# Fitting a minibinder to ACYPI004069

The surface this binder covers on ACYPI004069, a protein from Neoptera, includes an isoleucine-rich strand, the polar and charged loops at either end of it, and a neighbouring helical patch. The binder has 64 residues, arranged as an N-terminal loop and two helices.

Target sequence: MADQQQYFLKWNDYQSNMVSSFKHLRNEKSFTDVTLACEGQTCKAHKMVLSACSPYFKALLEENPSKHPIIILKDVPFSHLQSILEFMYAGEVNISQEQLPAFLKTADRLKVKGLAEAPQTIKKD

Starting binder: SSEEEIEFEPDLSEEEEKELKSMYEYIEKNADKMSDEEYLKAQREFLRKQDEIYERNEKKKEKN

The predicted pose of the binder on its target:
């Protein structure tokens, strides 16, 4: 029976380490495979993260399997795009009270999970 | 600002790059005048053209 033993191994900080790892990969532009463009500016990201966090991006990316597509965003301020990407990769972001209504409208148009469909934690500072 | 140029995949012909850049600039310039439906259609055409060009160029690499 000793040759039938199994061992339970667990990585207790798995989620936090994966979040940190994906943020690091984006910051280094490692394995990025999509370019997002708005207001004449661009940034790079991962199709997997965009698709996991937004049905809007998932649909576009599934229909268009090119290796490194360029997606242009309508009516998206570049600052909102940067904040949306921060939220997708980290699960949190700081938004000024002045910008919050417009930011949430942008997130809703892009169908960003956690911002568009369900109550999220919004804390006044 | 629009001072930085968009970067496309390497190995595009001059004509291919010009075509993609033209589509990109058309959407960028006119997005605020498009309805959401018009915009989505233009975006999908742009992505479809990208797919077409890249697939064609991948076939060239396989032959060479």
């Amino acid at each position: 029976m000793a040759d039938q033993q199994q061992y339970f191994l667990k990585w207790n900080d798995y989620q936090s380490n994966m979040v940190s790892s994906f943020k690091h990969l984006r910051n280094e532009k490692s394995f990025t495979d999509v370019t997002l463009a708005c207001e004449g500016q661009t940034c790079k990201a991962h199709k997997m993260v965009l698709s996991a966090c937004s049905p809007y991006f998932k649909a576009l990316l599934e229909e268009n399997p090119s290796k490194h597509p360029i997606i242009i965003l309508k009516d998206v301020p570049f600052s909102h795009l940067q904040s949306i990407l921060e939220f997708m990769y980290a699960g949190e972001v700081n938004i000024s009270q002045e910008q919050l209504p417009a930011f949430l409208k942008t997130a809703d148009r892009l169908k960003v999970k956690g911002l568009a469909e369900a109550p999220q934690t919004i804390k006044k500072d | 600002s629009s001072e930085e140029e968009i970067e496309f995949e390497p190995d595009l012909s001059e004509e291919e790059e010009k075509e993609l850049k033209s589509m990109y600039e058309y959407i960028e310039k006119n997005a605020d005048k498009m309805s959401d439906e018009e915009y989505l259609k233009a975006q999908r055409e742009f992505l479809r053209k990208q797919d077409e060009i890249y697939e064609r160029n991948e076939k060239k690499k396989e032959k060479n």

All structures and outcomes here are model predictions, and none comes from an experiment. Each variant is made from the current lead, the best design so far, and compared with it.

## E28M/Q43P/Q50E

What happens when E28M, in the first helix, joins Q43P/Q50E in the second? The variant scores far below the starting design, and its position on the target is uncertain. The original side chains all hydrogen-bond to target backbone: Glu28 to Gly40, Gln43 to Ile72 and Gln50 to Ile70. Proline may distort the helix, and glutamate lacks glutamine's hydrogen-bond donor, but no single change can be blamed.

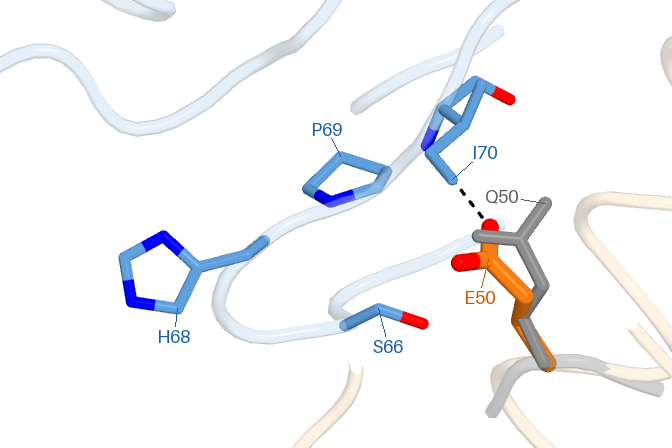
Q50E beside target Ser66, His68, Pro69 and Ile70, with the old side chain gray, the new one orange and target residues blue. Only one of the repeated predictions is pictured each time, with dashes for its possible hydrogen bonds; the text follows the consensus of the predictions, so the two can differ.

## F46T/L47K/Q50Y

How does the second helix respond to F46T/L47K/Q50Y? Predicted affinity is much lower, with no reliable binding arrangement. In the current lead, Phe46 covers target Ile70 and Ile72, Leu47 rests against target Leu60 and Asn64, and Gln50 bonds to the strand's backbone. A small threonine and a charged lysine probably suit this largely nonpolar surface poorly, while tyrosine cannot reproduce glutamine's amide.

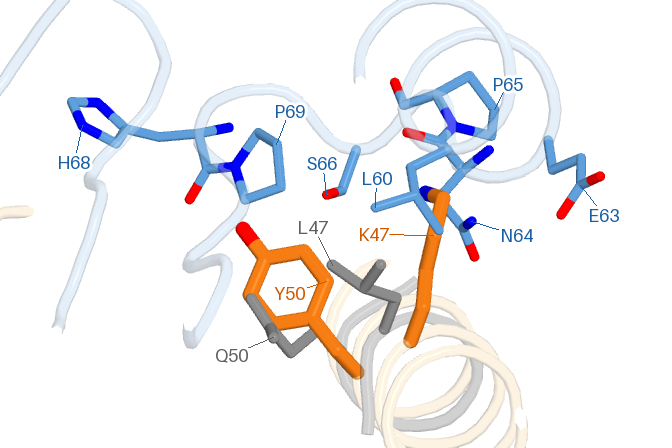
Q50Y and L47K, overlaid on the earlier design's pose, near target Leu60, Asn64, His68 and Pro69.

## E3D/Y39F/Q43A

Does shortening three side chains through E3D/Y39F/Q43A matter? The combination is predicted to be neutral, so the starting design stays. Binder position 3, in the N-terminal loop, has no lasting contact either way. In the second helix, Phe39 keeps the ring's packing against target Ile72, Leu73 and Lys74, but positions 39 and 43 both lose their hydrogen bonds to the Ile72 backbone. The contacts do not explain why this costs so little.

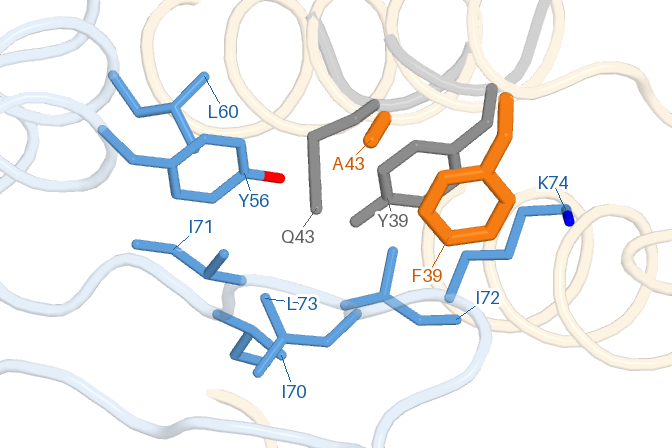
Y39F and Q43A beside target Ile70 through Lys74.

## Y24L/Y39W/F46L

What if three aromatic residues across the helices are exchanged, as Y24L/Y39W/F46L? This is expected to be a much weaker binder, and it cannot be placed with confidence. Binder Tyr24, Tyr39 and Phe46 all touch target Ile72 in the current lead. Shrinking two while enlarging the third may spoil their shared fit, and tryptophan also lacks Tyr39's backbone-bonding hydroxyl.

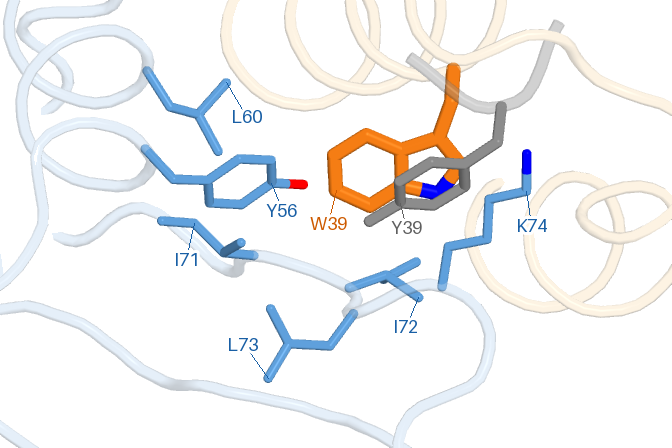
Y39W near target Tyr56, Leu60 and Ile71 through Lys74.

## I27W/E28R

What do the larger side chains of I27W/E28R do for the first helix? The pair is predicted to be deleterious, and no dependable pose emerges. Binder Ile27 originally sits against target Ile72, while Glu28 bonds to the backbone of target Gly40. Tryptophan could crowd the strand, or the charge reversal could disturb that bond; the two effects are not separated.

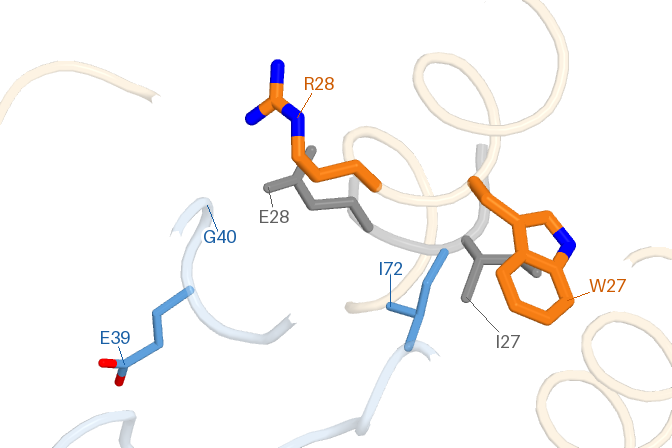
I27W and E28R near target Glu39, Gly40 and Ile72.

## Y24I

Suppose Y24I alone swaps a first-helix ring for a branched chain: which way does the prediction move? The variant scores above the starting design and becomes the current lead.

Tyr24 touches target Ala37 and Ile72, whereas Ile24 keeps only Ile72, and binder Glu28 loses its backbone bond. The gains lie in the second helix: Gln43 adds a hydrogen bond to the backbone of target Ile70, Arg44 packs against target Glu63, and Leu47 reaches target Pro69. The smaller residue plausibly lets that helix settle more closely.

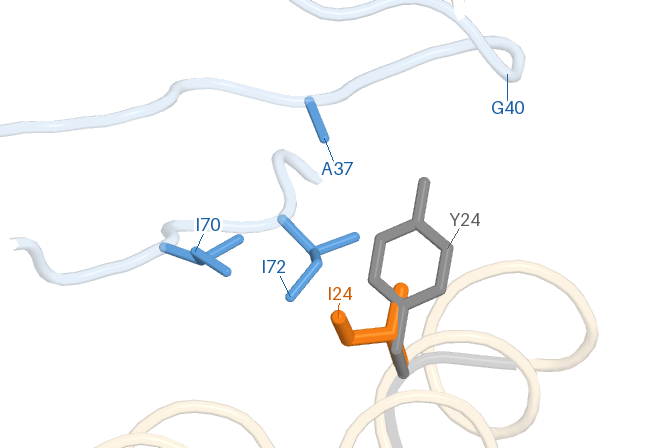
Y24I among target Ala37, Gly40, Ile70 and Ile72.

## Y39F/Q43A

With Ile24 in place, how does Y39F/Q43A fare? It is predicted to be strongly deleterious, leaving the binding geometry unresolved. The changes remove the groups through which binder Tyr39 bonds to the backbone of target Ile72, and Gln43 to that of Ile70 and Ile72. The same pair is tolerated alongside E3D in the starting design, so the Ile24 arrangement may depend more on these bonds.

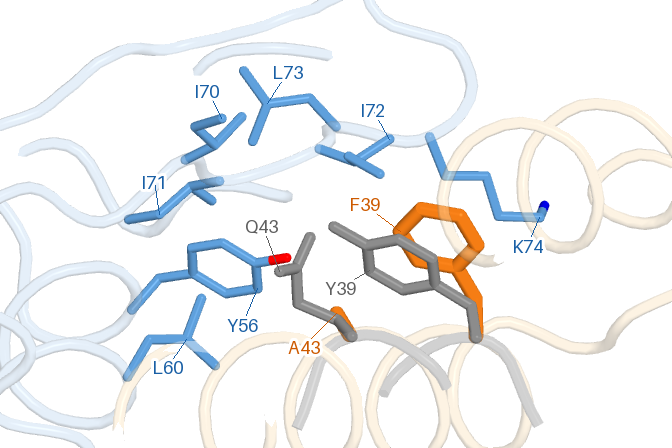
Y39F and Q43A with target Tyr56, Leu60 and Ile70 through Lys74.

## E3D/D51N

What comes of E3D/D51N, which shortens a loop acid and neutralizes one in the second helix? Predicted affinity is higher, and both changes are carried forward. Binder position 3 only grazes target Gln41, before and after. Asn51, like the aspartate, touches target Ser66 and bonds to its backbone, while binder Phe46 loses contact with target Ile72. A neutral amide may be cheaper to bury than a carboxylate, but the contacts show no clear gain and neither change is tested alone.

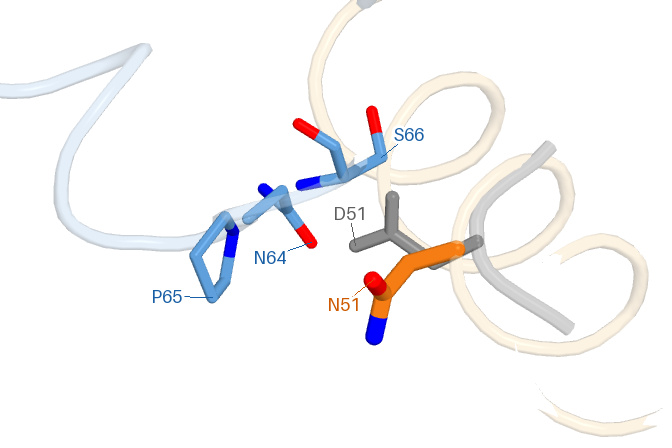
D51N beside target Asn64, Pro65 and Ser66.

## E7Y

How does an aromatic ring suit the N-terminal loop in E7Y? The variant scores far below the current lead. Binder Glu7 forms a salt bridge with target Lys44, whereas Tyr7 merely brushes target Ile70. The likely cost is a charge pair given up for almost no packing.

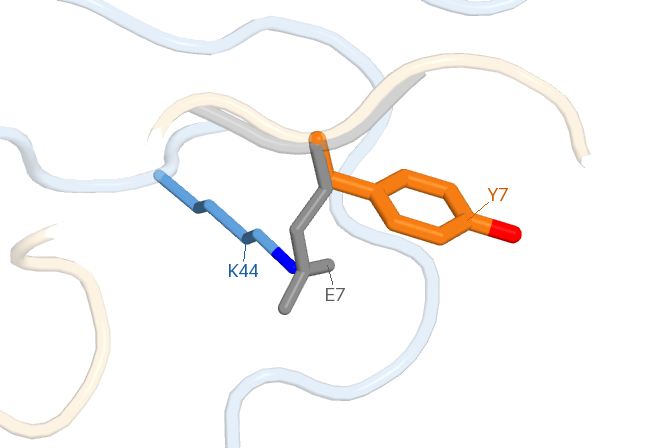
E7Y with target Lys44.

## I24F

And if I24F returns a ring to the first helix, without the hydroxyl? The result is expected to be a weaker binder. Phe24 adds target Ala37 to the Ile70 and Ile72 that Ile24 now touches, and binder Tyr39 gains backbone bonds. However, binder Gln43 and Gln50 lose their bonds to the backbone of target Ile70 and His68, respectively, and Leu47 leaves target Pro69. A ring here seems to shift the second helix from its preferred seat.

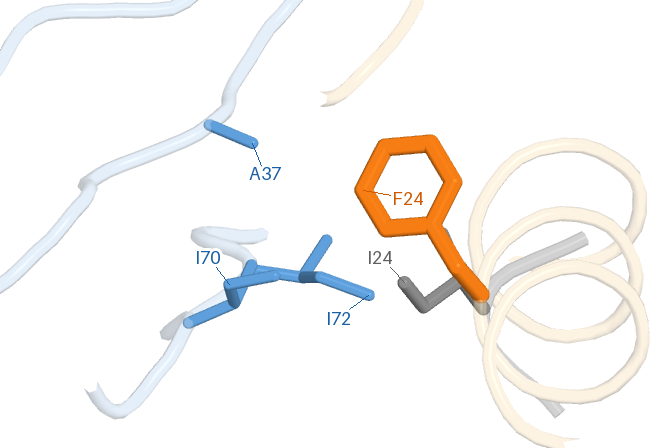
I24F beside target Ala37, Ile70 and Ile72.

## I6L/E7T

Where do the neighbouring loop changes I6L/E7T leave the design? Its predicted affinity is much lower. Binder Leu6 retains the contact with target Ile70 and adds Thr42, but Thr7 only skims target Lys44 and Ile70. Since packing at position 6 survives, the missing salt bridge is the likelier cause, in keeping with E7Y.

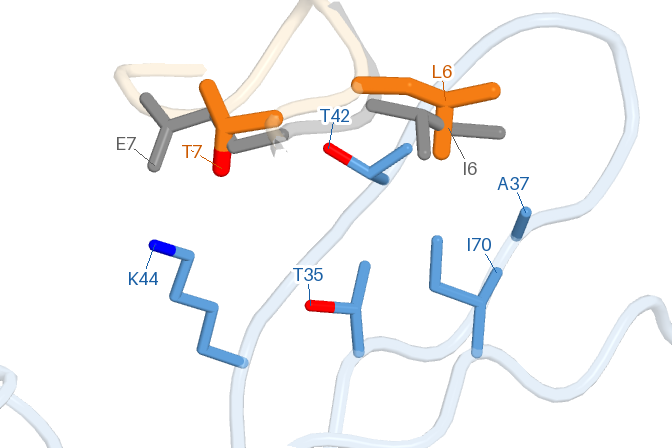
I6L and E7T near target Thr42, Lys44 and Ile70.

## M34V/Y39Q/R44Y

What about M34V/Y39Q/R44Y, spanning the connecting loop and second helix? This variant scores far below the current lead and has no trustworthy pose. Binder Met34 hardly meets target Lys74, but Tyr39 lies along target Ile72 through Lys74, and Arg44 touches target Leu60 and pairs with Glu63. Removing that ring and that charge together probably undermines two parts of the interface.

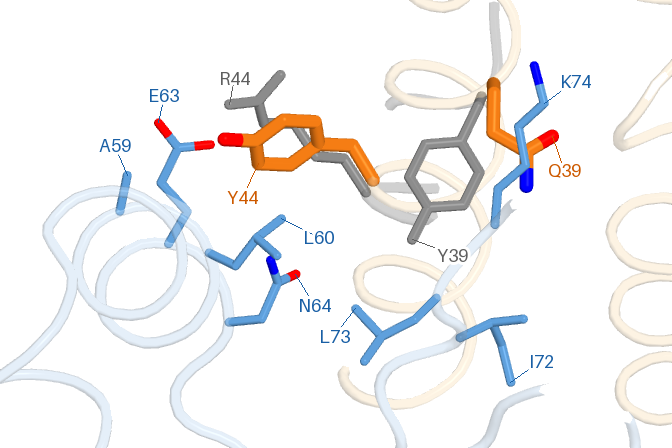
R44Y and Y39Q near target Leu60, Glu63 and Ile72 through Lys74.

## M34H/R44K/E58D

Does it make a difference when M34H/R44K/E58D alters the same region but preserves the helix's charges? The set is predicted to be strongly deleterious, with the binder's placement in doubt. In the current lead, Arg44 and Glu58 form salt bridges with target Glu63 and Lys67. Lysine lacks arginine's broad guanidinium group and aspartate is shorter than glutamate, so geometry may matter, although His34 could also contribute.

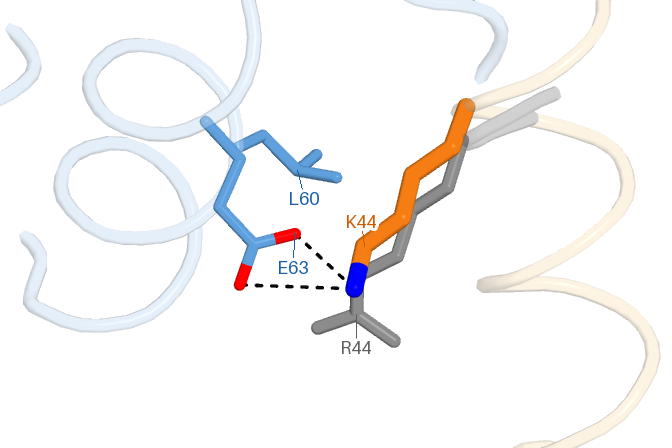
R44K beside target Leu60 and Glu63.

## E5G/I6L/A31I

What is the effect of E5G/I6L/A31I, two changes in the N-terminal loop and one in the first helix? The variant is expected to be a stronger binder, and all three enter the current lead. Gly5 gives up a faint contact with target Thr42, Leu6 keeps the packing against target Ile70, and Ile31 meets target Lys74 as alanine does. Isoleucine may cover more of the lysine's hydrocarbon stem, but this variant alone cannot assign the credit.

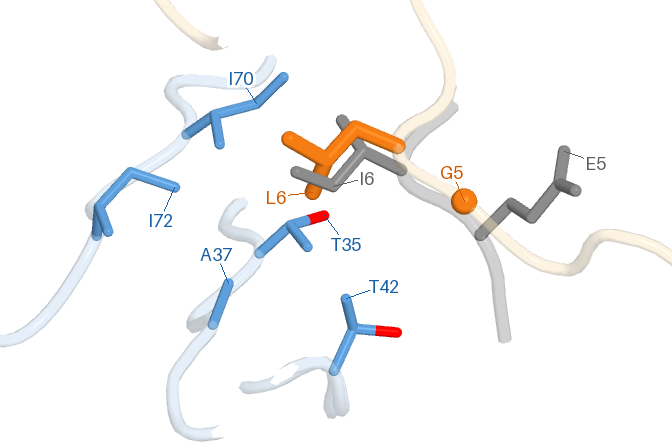
I6L and E5G near target Thr42, Ile70 and Ile72.

## E9D

Is the loop sensitive to the one-carbon shortening in E9D? Predicted affinity is essentially unchanged, and the current lead keeps Glu9. That glutamate only grazes target Lys67 and His68, and aspartate makes no persistent contact, so there is apparently little to lose.

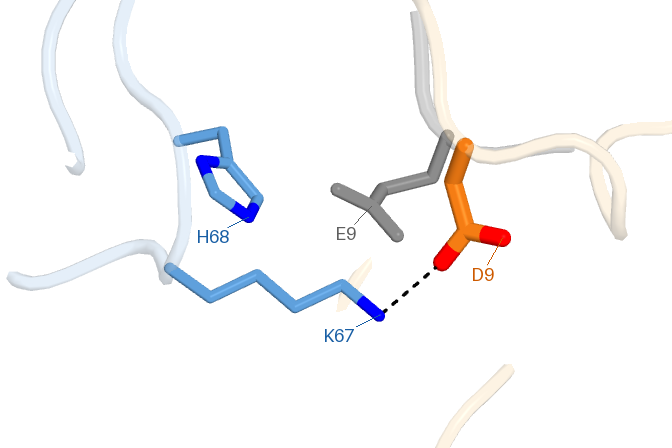
E9D near target Lys67 and His68.

## Y39F

What does Y39F do on its own? It scores far below the current lead. The ring still lies against target Ile72, Leu73 and Lys74, but its hydrogen bond to the Ile72 backbone disappears. So do the bond from binder Gln43 to the backbone of target Ile70, the salt bridge from binder Asp36 to target Arg109, and the packing of binder Leu40 against target Tyr56. Added packing along the strand does not compensate, suggesting that in this design the hydroxyl helps position the whole helix.

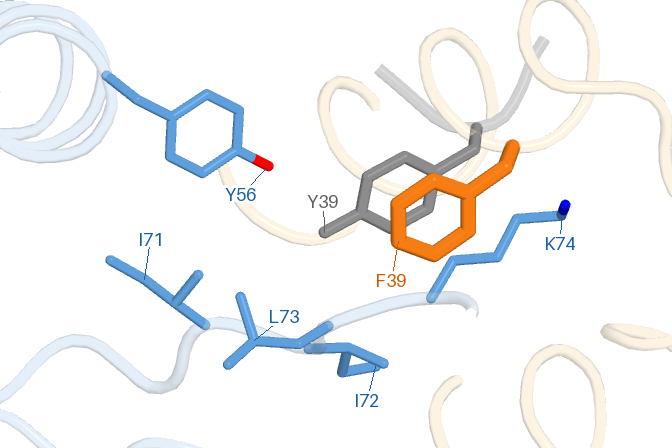
Y39F with target Tyr56 and Ile71 through Lys74.

## E7T/I24F

How do E7T and I24F behave together? The pair is predicted to be deleterious. Binder Thr7 holds target Lys44 by a hydrogen bond in place of the salt bridge. Phe24 extends its position's contacts from target Ile70 to Ala37 and Ile72, yet binder Gln43 again loses its bond to the Ile70 backbone, and Asp36 and Leu40 part from target Arg109 and Tyr56. Both changes may contribute.

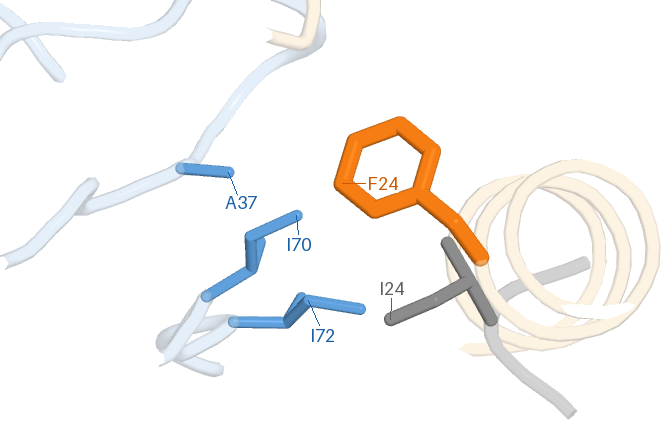
I24F with target Ala37, Ile70 and Ile72.

## I31A

What happens when I31A restores the first helix's alanine, leaving Gly5 and Leu6 in place? Predicted affinity is much lower, so Ile31 stays. Ala31 scarcely reaches target Lys74, and binder Arg44 loses its packing against target Leu60, although binder Arg48 gains a backbone hydrogen bond to target Asn64. This reversal isolates position 31: the larger side chain matters here, probably by covering Lys74 and steadying the pose.

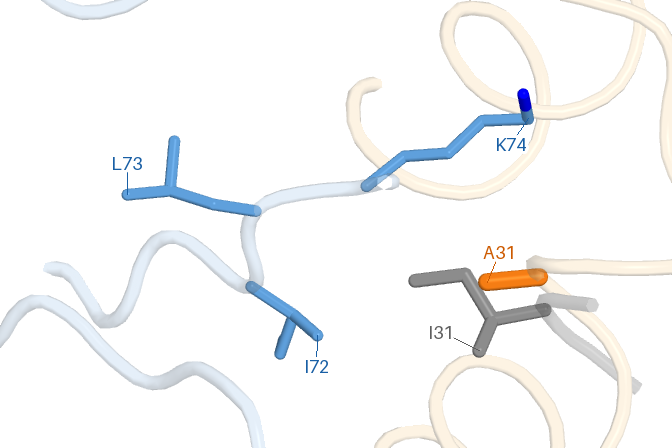
I31A beside target Ile72, Leu73 and Lys74.

## What the target wants from a binder

The best design overall is the E5G/I6L/A31I variant, which differs from the start by E3D/E5G/I6L/Y24I/A31I/D51N. It scores far above the starting design, and its interface is predicted with confidence.

Final binder: SSDEGLEFEPDLSEEEEKELKSMIEYIEKNIDKMSDEEYLKAQREFLRKQNEIYERNEKKKEKN

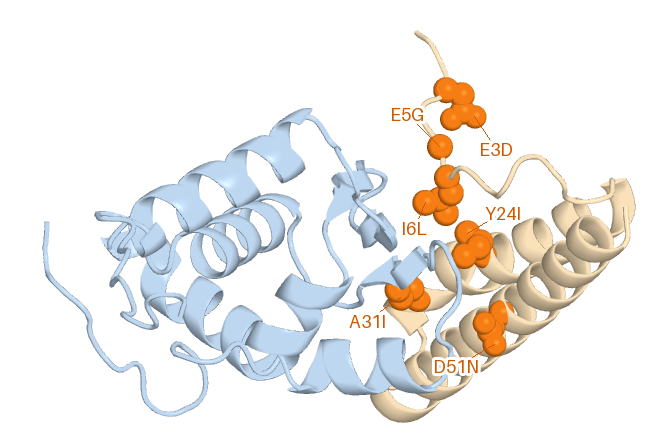
The whole final complex, with the target pale blue, the binder pale orange and side chains that differ from the start as orange spheres.

The predictions favor a binder that covers the target's strand while hydrogen-bonding to its backbone. Binder Leu6, Phe8, Ile24, Ile27 and Phe46 supply nonpolar cover for target Ile70 and Ile72, while the hydroxyl of Tyr39 and the amides of Gln43 and Gln50 bond to the backbone of target His68, Ile70 and Ile72. Single changes support glutamate at binder position 7, opposite target Lys44, along with isoleucine at 24 and 31 and tyrosine at 39.

Support is less direct for positions changed only in groups. There the predictions favor Arg44 facing target Glu63, Leu47 against target Leu60 and Pro69, a neutral amide at 51 beside target Ser66, and Glu58 facing target Lys67. Binder positions 3, 5 and 9 make little contact and look more permissive.

The predictions disfavor an aromatic ring at binder position 24, alanine at 31, loss of the charge at 7 and, once Ile24 is present, loss of the hydroxyl at 39. Extra packing is generally a poor trade when it comes at the expense of the second helix's hydrogen bonds to the target backbone.